# Changing a nanobody against a Brachymonas ATPase

The target is a predicted ABC-type ATPase from Brachymonas, possibly just one domain of it.

Target sequence: MSAPPVAVFYAGANGAGKSTMREQQQDTYPGMLHLDPDAIAREIRPQDPRSVDVLAAKETIRRFRAALVQCKNFSLETTLSGVTILHRIRETREAGYWIELHYVGLPDPECNVERVRERAERGLHSIDPDVVRRRYKDSLENLPKALPLVDIAFLYDNWARPLHPYVVYAGGAFSTLDAPLPKWIQTSMEMDASRSASA

Starting nanobody, numbered sequentially along the chain: QLQLVETGGGLVKPGGSLRLSCVVSGFKSFLYPMAWVRQAPGKELEWVSDIFAVLGRIYYADSVKGRFTISTDNAKNTLYLQMSSLKPEDTAVYYCARVFGTRDNPEYYWGQGTQVTVSS

The predicted pose of the binder on its target:
Amino acid sequence: MSAPPVAVFYAGANGAGKSTMREQQQDTYPGMLHLDPDAIAREIRPQDPRSVDVLAAKETIRRFRAALVQCKNFSLETTLSGVTILHRIRETREAGYWIELHYVGLPDPECNVERVRERAERGLHSIDPDVVRRRYKDSLENLPKALPLVDIAFLYDNWARPLHPYVVYAGGAFSTLDAPLPKWIQTSMEMDASRSASA
Amino acid sequence: QLQLVETGGGLVKPGGSLRLSCVVSGFKSFLYPMAWVRQAPGKELEWVSDIFAVLGRIYYADSVKGRFTISTDNAKNTLYLQMSSLKPEDTAVYYCARVFGTRDNPEYYWGQGTQVTVSS
């Protein structure tokens, strides 16, 4: 096999469906190391993973760095909020990886809050609703910044139809896979167009 | 896991036609850049055609323009190369490939290949 190493970023605000999408795709690339900060937190402290968020973040970075040194295929689950994730994507690009971004969204941050609440009721990870709302906004603001850093990106909506892909981004442009576009996807495409025109 | 399986090769007389098929597993081929490449005996790998179906982009090598047509059947997750007006210099092992890398430095993942022999 002569392909470059592959990195897959599964992105979206909490509750959007990143882990489900990763599980559906997990066998596409051989030897994929799956990096999920929430899973790592649960490894460290199963009874109270939120108490070790900082340790889990550090351990995720350590495993990420090791994967880059070893040129291993990897995936990383991320909210795509904050500046640090953009640096991780740039480092991955600089290491010669072919990079996929799979972004999963819901129409409204309250949809994410409700899904997180449902998971907490079933005994899974609980997240402050205000944090979820903030990450929803921050994640969508970062999406246009991430798009030019990757080789290909797909935008999914996971509300009306499970994990349904609507657009692909490659070669500096979007192409529509299905219509009508969810409003948040249409807004994301408009934000990318403004960034490209200003450049 | 990514798999590409080529079929449809064979022996054909000059001027004849063949259709090569590539059944793709592990990803949806129309969403990614795909190519046909070939290698004649003792020669380097030669790019033949590529398609990025979702973007509507299709390109051909000058040596095959007007004679070969690349296409996809999205429902079957299959890539095709329709070859017509075949010449002895088209004799090669043909590979279906998934394209990786950058526009300036493409890299390929390809299957086992299928032999095409054009002979009188």

All structures and effects on binding here are computed, reflecting a model's assessment of the interface rather than any measurement.

## Mutant 1: Leu31Tyr/Arg57Lys/Asn105Asp/Glu107Tyr

The predicted verdict on Leu31Tyr/Arg57Lys/Asn105Asp/Glu107Tyr is that it destabilizes binding relative to the start. In CDR1, Leu31 rests against the target's Phe154 and Leu177, whereas tyrosine keeps only Phe154. In CDR3, Tyr107 retains the contact with target Pro4 and adds Met1, but the binder's Tyr109 loses its packing on target Met1 and Ala3.

The binder's Val54 also loses a backbone hydrogen bond to target Ser175, while Lys57 and Asp105 make no lasting contact. The tyrosines may disturb their neighbours, but neither is tested alone here. The starting design stays.

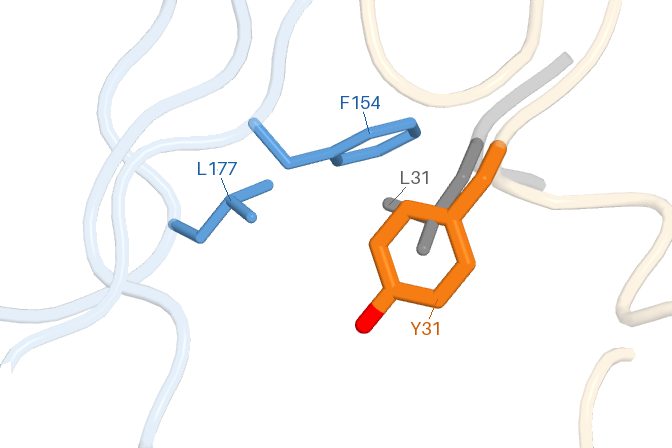
Leu31Tyr, with the old side chain in gray, the new one in orange, and the target's Phe154 and Leu177 in blue. These views use one predicted model apiece and draw its polar contacts as dashes; some don't hold up in repeat predictions, and the text doesn't count them.

## Mutant 2: Glu107Ser

The predicted affinity with Glu107Ser exceeds that of the starting design. Glutamate lies against target Pro4, while serine only brushes Ser2, Ala3 and Pro4, and the binder's Tyr109 lets go of target Met1. Added packing therefore cannot explain the gain. A small, neutral side chain may simply be easier to fit beside the target's N-terminal segment than a longer, charged one. Ser107 is carried forward.

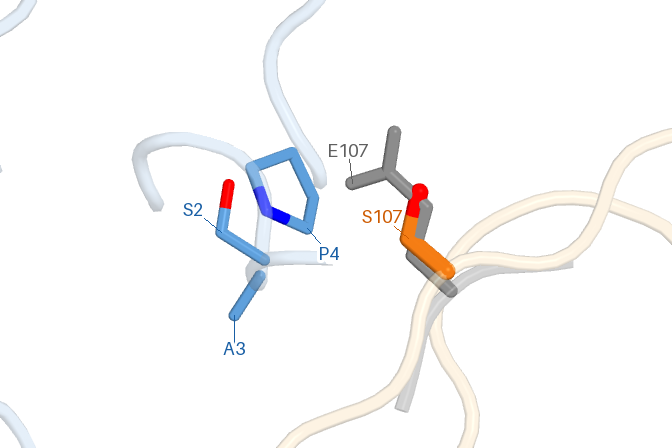
Glu107Ser beside the target's Ser2, Ala3 and Pro4.

## Mutant 3: Gly26Met/Arg98Leu/Gly101Pro/Tyr108Leu

Here is the call for Gly26Met/Arg98Leu/Gly101Pro/Tyr108Leu: predicted binding is sharply down. The mutant cannot be placed reliably on the target, so only the old contacts offer clues. The binder's Arg98 hydrogen-bonds to target Tyr29 and forms a salt bridge with target Glu100, and a leucine side chain can do neither.

That is a plausible cause, but the other changes also sit at the interface, where binder Gly26 bonds through backbone to target Thr28, Gly101 grazes target Trp98 and Tyr108 leans on target Met1. The set is dropped.

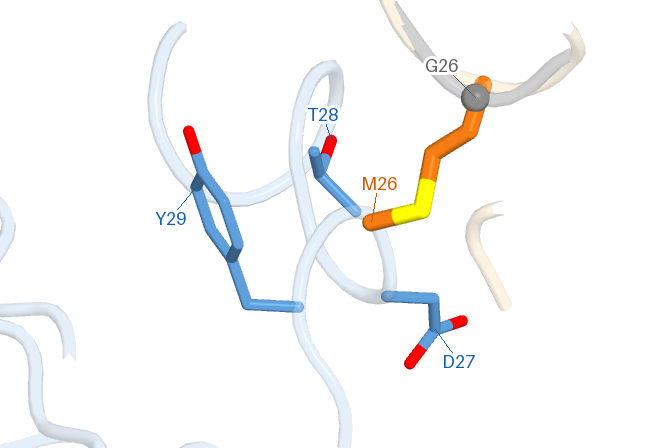
Gly26Met, with the mutant laid onto the earlier design's pose, near the target's Asp27, Thr28 and Tyr29.

## Mutant 4: Gly26Leu/Asp104Arg/Pro106Gly/Tyr108Ala

Gly26Leu/Asp104Arg/Pro106Gly/Tyr108Ala is computed to stabilize binding. Leu26 in CDR1 keeps the backbone hydrogen bond to target Thr28 and adds packing against Asp27 and Thr28. In CDR3, Arg104 makes no lasting contact, Gly106 grazes target Met1, and Ala108 trades the tyrosine's packing on Met1 for a light touch along Met1 to Ala3.

Elsewhere, binder Tyr109 gains contact with target Tyr29 and binder Trp110 hydrogen-bonds to the Met1 backbone, although binder Pro33 leaves target Trp98. More surface at 26 and less bulk at 108 could both help, but the credit belongs to the set. All four changes are kept.

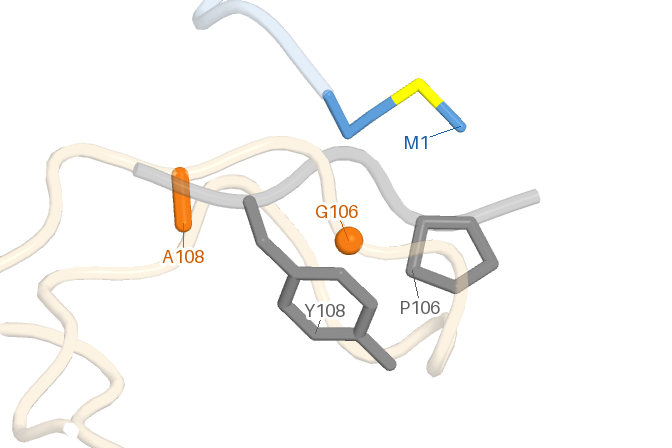
Tyr108Ala and Pro106Gly next to the target's Met1.

## Mutant 5: Phe27Pro

With Phe27Pro, the modelled affinity trails that of the best design so far. Neither residue at this CDR1 position touches the target consistently, so contacts do not explain the loss. Proline restricts the backbone and removes an aromatic ring, either of which might alter the loop's shape. Phe27 stays.

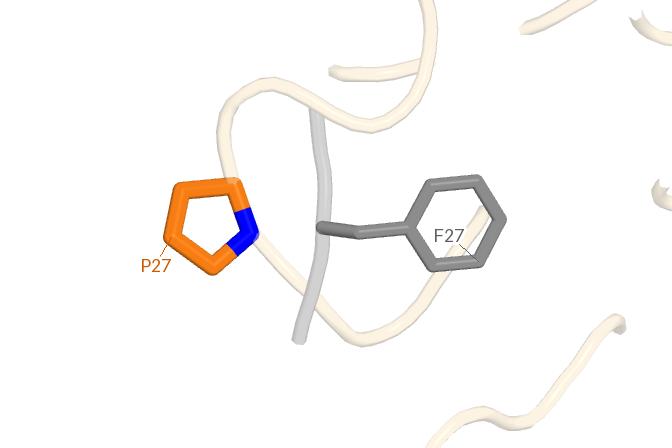
Phe27Pro, with the old binder laid onto the new pose and no target residue close enough to draw.

## Mutant 6: Leu31Phe

For Leu31Phe, the computed call is that binding is flat. Phenylalanine sits against the target's Phe154 and Leu177 just as leucine does. This nonpolar patch seems to accept either hydrophobic side chain, with no reward for the larger one. Leu31 is retained.

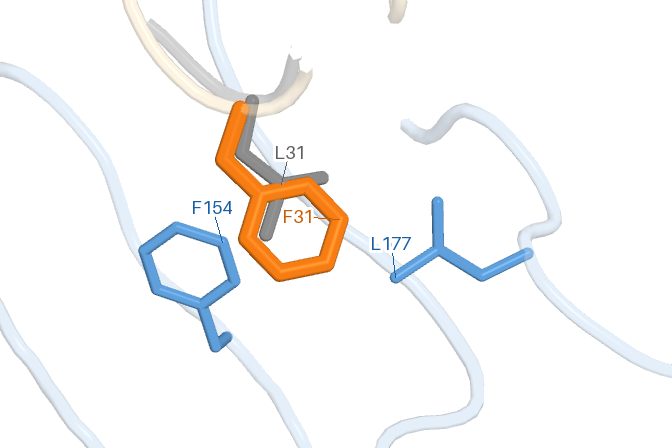
Leu31Phe against the target's Phe154 and Leu177.

## Mutant 7: Ser29Val

Ser29Val is predicted to be stabilizing for binding. This CDR1 position has no steady contact with the target before or after, and the binder's Trp110 even loses its hydrogen bond to target Met1. The contacts leave the gain unexplained, though branched, nonpolar valine might help settle the loop. Val29 joins the best design so far.

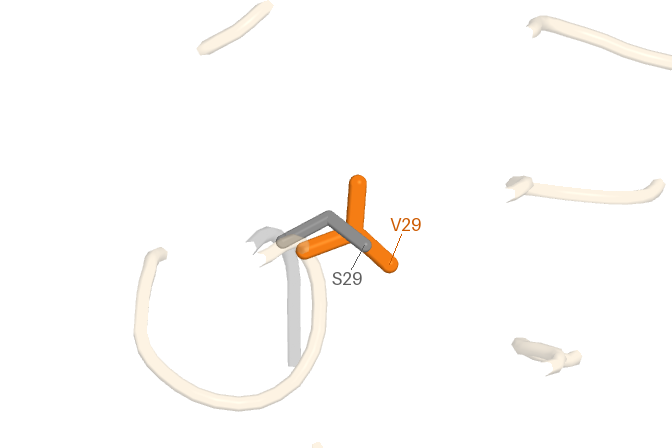
Ser29Val, with no target residue near enough to be shown.

## Mutant 8: Ser107Tyr

The affinity expected from Ser107Tyr falls far below that of the best design so far. In that design, Ser107 hydrogen-bonds to the backbone of target Ser2. Tyrosine loses this bond and only skims Met1, Ser2 and Ala3, and new packing of binder Arg98 on target Tyr29 does not compensate. The ring is probably too bulky to sit well here, so serine stays.

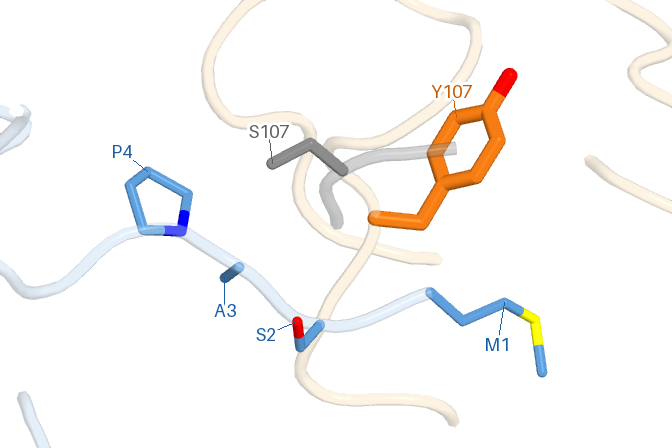
Ser107Tyr alongside the target's Met1, Ser2, Ala3 and Pro4.

## Mutant 9: Ser107Thr

The call for Ser107Thr is that predicted binding is about level. Threonine also gives up the bond to target Ser2, but it settles against Ala3 and Pro4. That suggests the hydrogen bond is replaceable, and that a compact, neutral side chain matters more. With no clear gain, Ser107 remains.

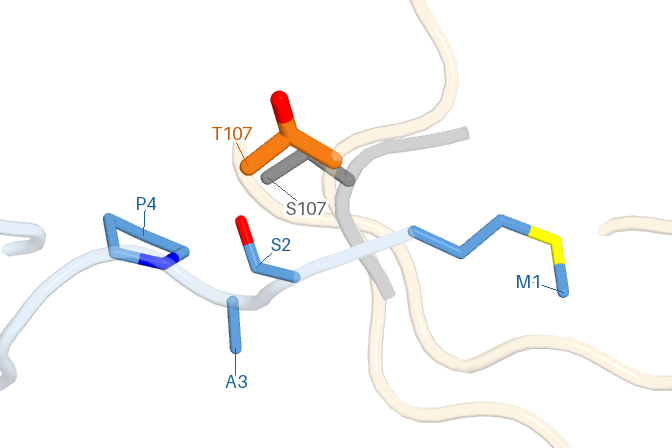
Ser107Thr with the target's Met1, Ser2, Ala3 and Pro4.

## Mutant 10: Leu26Thr/Phe52Trp/Arg98Tyr/Ser107Val

The modelled verdict on Leu26Thr/Phe52Trp/Arg98Tyr/Ser107Val is strongly destabilizing for binding. Binder Tyr98 hydrogen-bonds to the target's Tyr29 and Trp98 and lies against Tyr29, but the salt bridge to Glu100 is gone. Thr26 hardly reaches target Thr28, and Val107 swaps the bond to target Ser2 for a faint contact with Ala3.

In CDR2, Trp52 keeps target Ala170 and adds Trp98, while binder Tyr109 shifts from target Ala3 to Pro30. The new contacts may be a poor exchange for the charge pair, though the loss cannot be pinned on one change. None is kept.

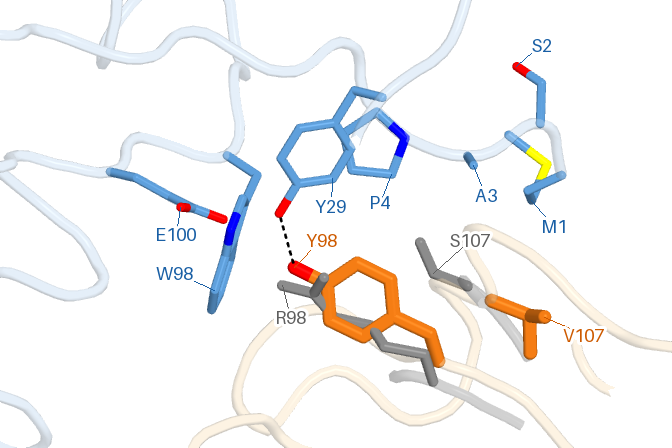
Arg98Tyr and Ser107Val with the target's Met1 to Pro4, Tyr29, Trp98 and Glu100.

## Mutant 11: Phe100Met/Gly106Val/Ser107His/Tyr109Met

Phe100Met/Gly106Val/Ser107His/Tyr109Met gives a lower predicted affinity than the best design so far. Binder Met100 still meets target Pro4 and Trp98, and Met109 still meets target Tyr29, but both lose the contact the rings make with target Ala3. His107 rests on target Pro4 instead of bonding to Ser2, which Val106 only grazes.

Binder Leu26 regains a backbone hydrogen bond to target Thr28, and binder Tyr95 reaches target Met1. Even so, flexible methionines may cover this surface less well than rings do. The set is discarded.

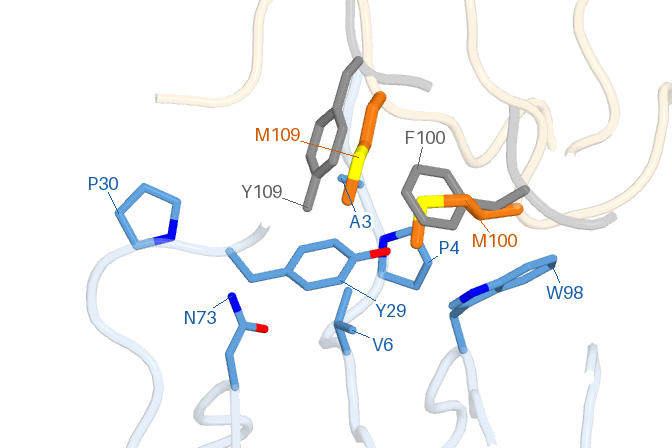
Phe100Met and Tyr109Met among the target's Ala3, Pro4, Val6, Tyr29, Pro30, Asn73 and Trp98.

## Mutant 12: Ala108Tyr

Here is the call for Ala108Tyr: computed binding is down by a wide margin. Both side chains touch the target's N-terminal residues only lightly, and binder Leu26 gains a backbone hydrogen bond to target Thr28, so the contacts do not account for the drop. Because this restores the original tyrosine alone, it does show that alanine is preferred in the current design, perhaps because bulk alters how CDR3 sits. Ala108 stays.

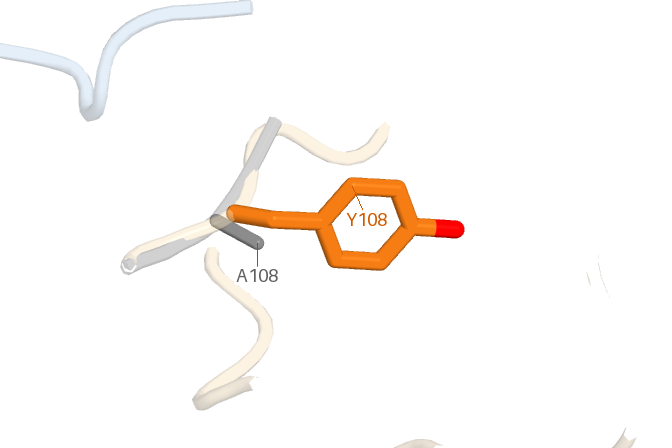
Ala108Tyr, with no target residue within drawing range.

## Mutant 13: Tyr109Phe

Tyr109Phe is predicted to destabilize binding. Either ring packs against the target's Ala3 and Tyr29, and the binder's Tyr32 picks up target Trp98. The only chemical difference is the hydroxyl, which has no identified hydrogen bond to the target, so the reason for its advantage is unclear. Tyr109 is kept.

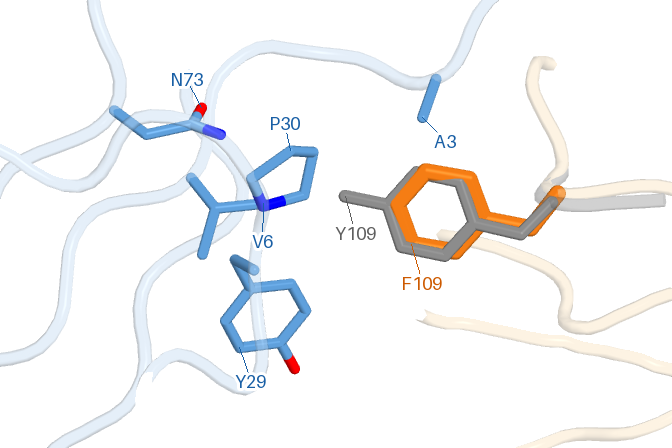
Tyr109Phe near the target's Ala3, Val6, Tyr29, Pro30 and Asn73.

## Mutant 14: Phe30Tyr

The computed affinity with Phe30Tyr roughly equals that of the best design so far. Both rings at this CDR1 position just graze target Leu177, which suggests an edge site with room for a hydroxyl. Binder Trp110 recovers its bond to the target's Met1 backbone without evident benefit. Phe30 remains.

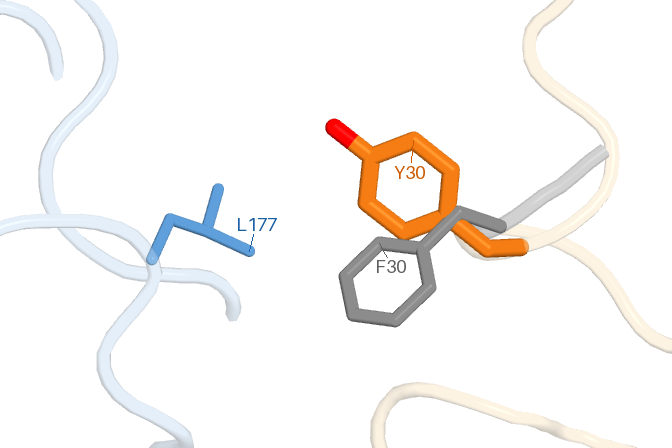
Phe30Tyr beside the target's Leu177.

## Mutant 15: Arg98Met

For Arg98Met, the prediction is that binding is steeply down. This change alone leaves the nanobody with no reliable placement on the target. Methionine is long and flexible like arginine, but lacks the charged group that pairs with target Glu100 and can donate a hydrogen bond to Tyr29. The leucine and tyrosine mutants at 98 fit the same inference, that the positive charge is central. Arg98 stays.

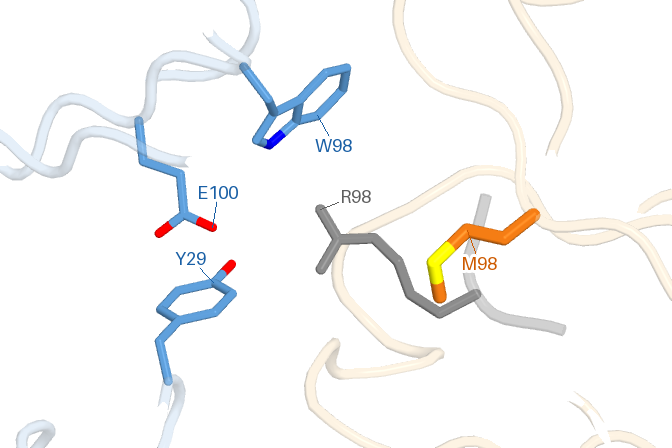
Arg98Met with the target's Tyr29, Trp98 and Glu100.

## Mutant 16: Tyr32Asp/Arg57Ile/Phe100Val/Ser107Asp

The computed verdict on Tyr32Asp/Arg57Ile/Phe100Val/Ser107Asp is heavily destabilizing for binding, and no trustworthy pose emerges. Binder Tyr32 normally hydrogen-bonds to target Glu100 and packs against Glu100, Ile152 and Phe154. Aspartate would remove that ring and put a negative charge near another.

Val100 would also offer less surface to target Ala3, Pro4 and Trp98, and Asp107 returns an acid to the site beside target Ser2. Binder Arg57 only brushes target Gly171 to begin with. These effects cannot be separated, and the set is dropped.

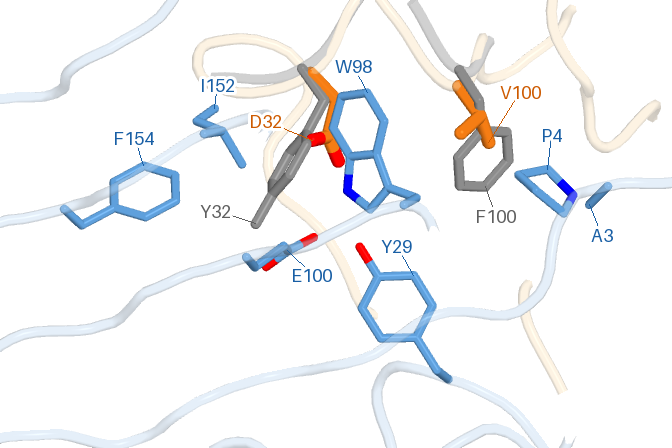
Tyr32Asp and Phe100Val, with the mutant laid onto the earlier design's pose, among the target's Ala3, Pro4, Tyr29, Trp98, Glu100, Ile152 and Phe154.

## The final design

The overall best is mutant 7, which carries Gly26Leu/Ser29Val/Asp104Arg/Pro106Gly/Glu107Ser/Tyr108Ala. Its predicted binding is far better than the starting design's, and its interface is modelled with confidence.

Final sequence: QLQLVETGGGLVKPGGSLRLSCVVSLFKVFLYPMAWVRQAPGKELEWVSDIFAVLGRIYYADSVKGRFTISTDNAKNTLYLQMSSLKPEDTAVYYCARVFGTRRNGSAYWGQGTQVTVSS

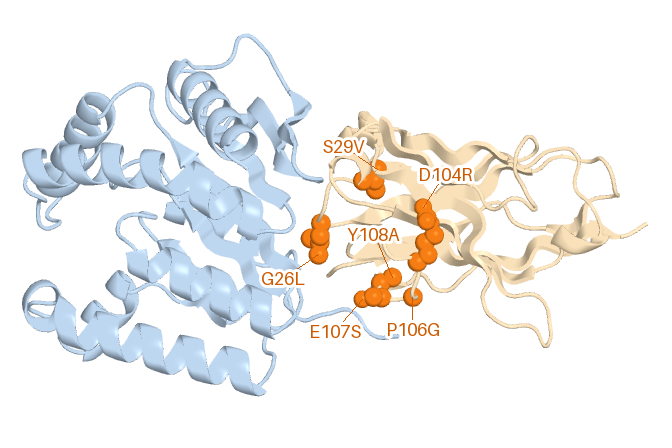
The whole final complex, with the target in pale blue, the binder in pale orange and the side chains that differ from the start as orange spheres.

## What this target wants from a binder

Above all, the predictions favor arginine at binder position 98, pairing with target Glu100 and hydrogen-bonding to Tyr29. Binder Tyr32 engages the same glutamate while covering target Ile152 and Phe154, and binder Phe100 spans target Ala3, Pro4 and Trp98, although neither ring is tested alone. At 109, against target Ala3 and Tyr29, tyrosine is favored over phenylalanine.

Nonpolar side chains complete the modelled interface. Leucine or phenylalanine at 31 suits target Phe154 and Leu177, the binder's Phe52, Val54 and Leu55 cover target Val168 and Ala170, and binder Leu26 rests on target Thr28. Near the target's N-terminus, the predictions prefer small, neutral residues: serine or threonine at 107 and alanine at 108. They also favor binder Val29 and Phe27, although neither makes steady target contact.

The changes to avoid, by these predictions, are removing the charge at 98, putting tyrosine at 107 or 108, and placing proline at 27. An acid at 107 also looks unfavorable, as, less certainly, does giving up the rings at 32 and 100.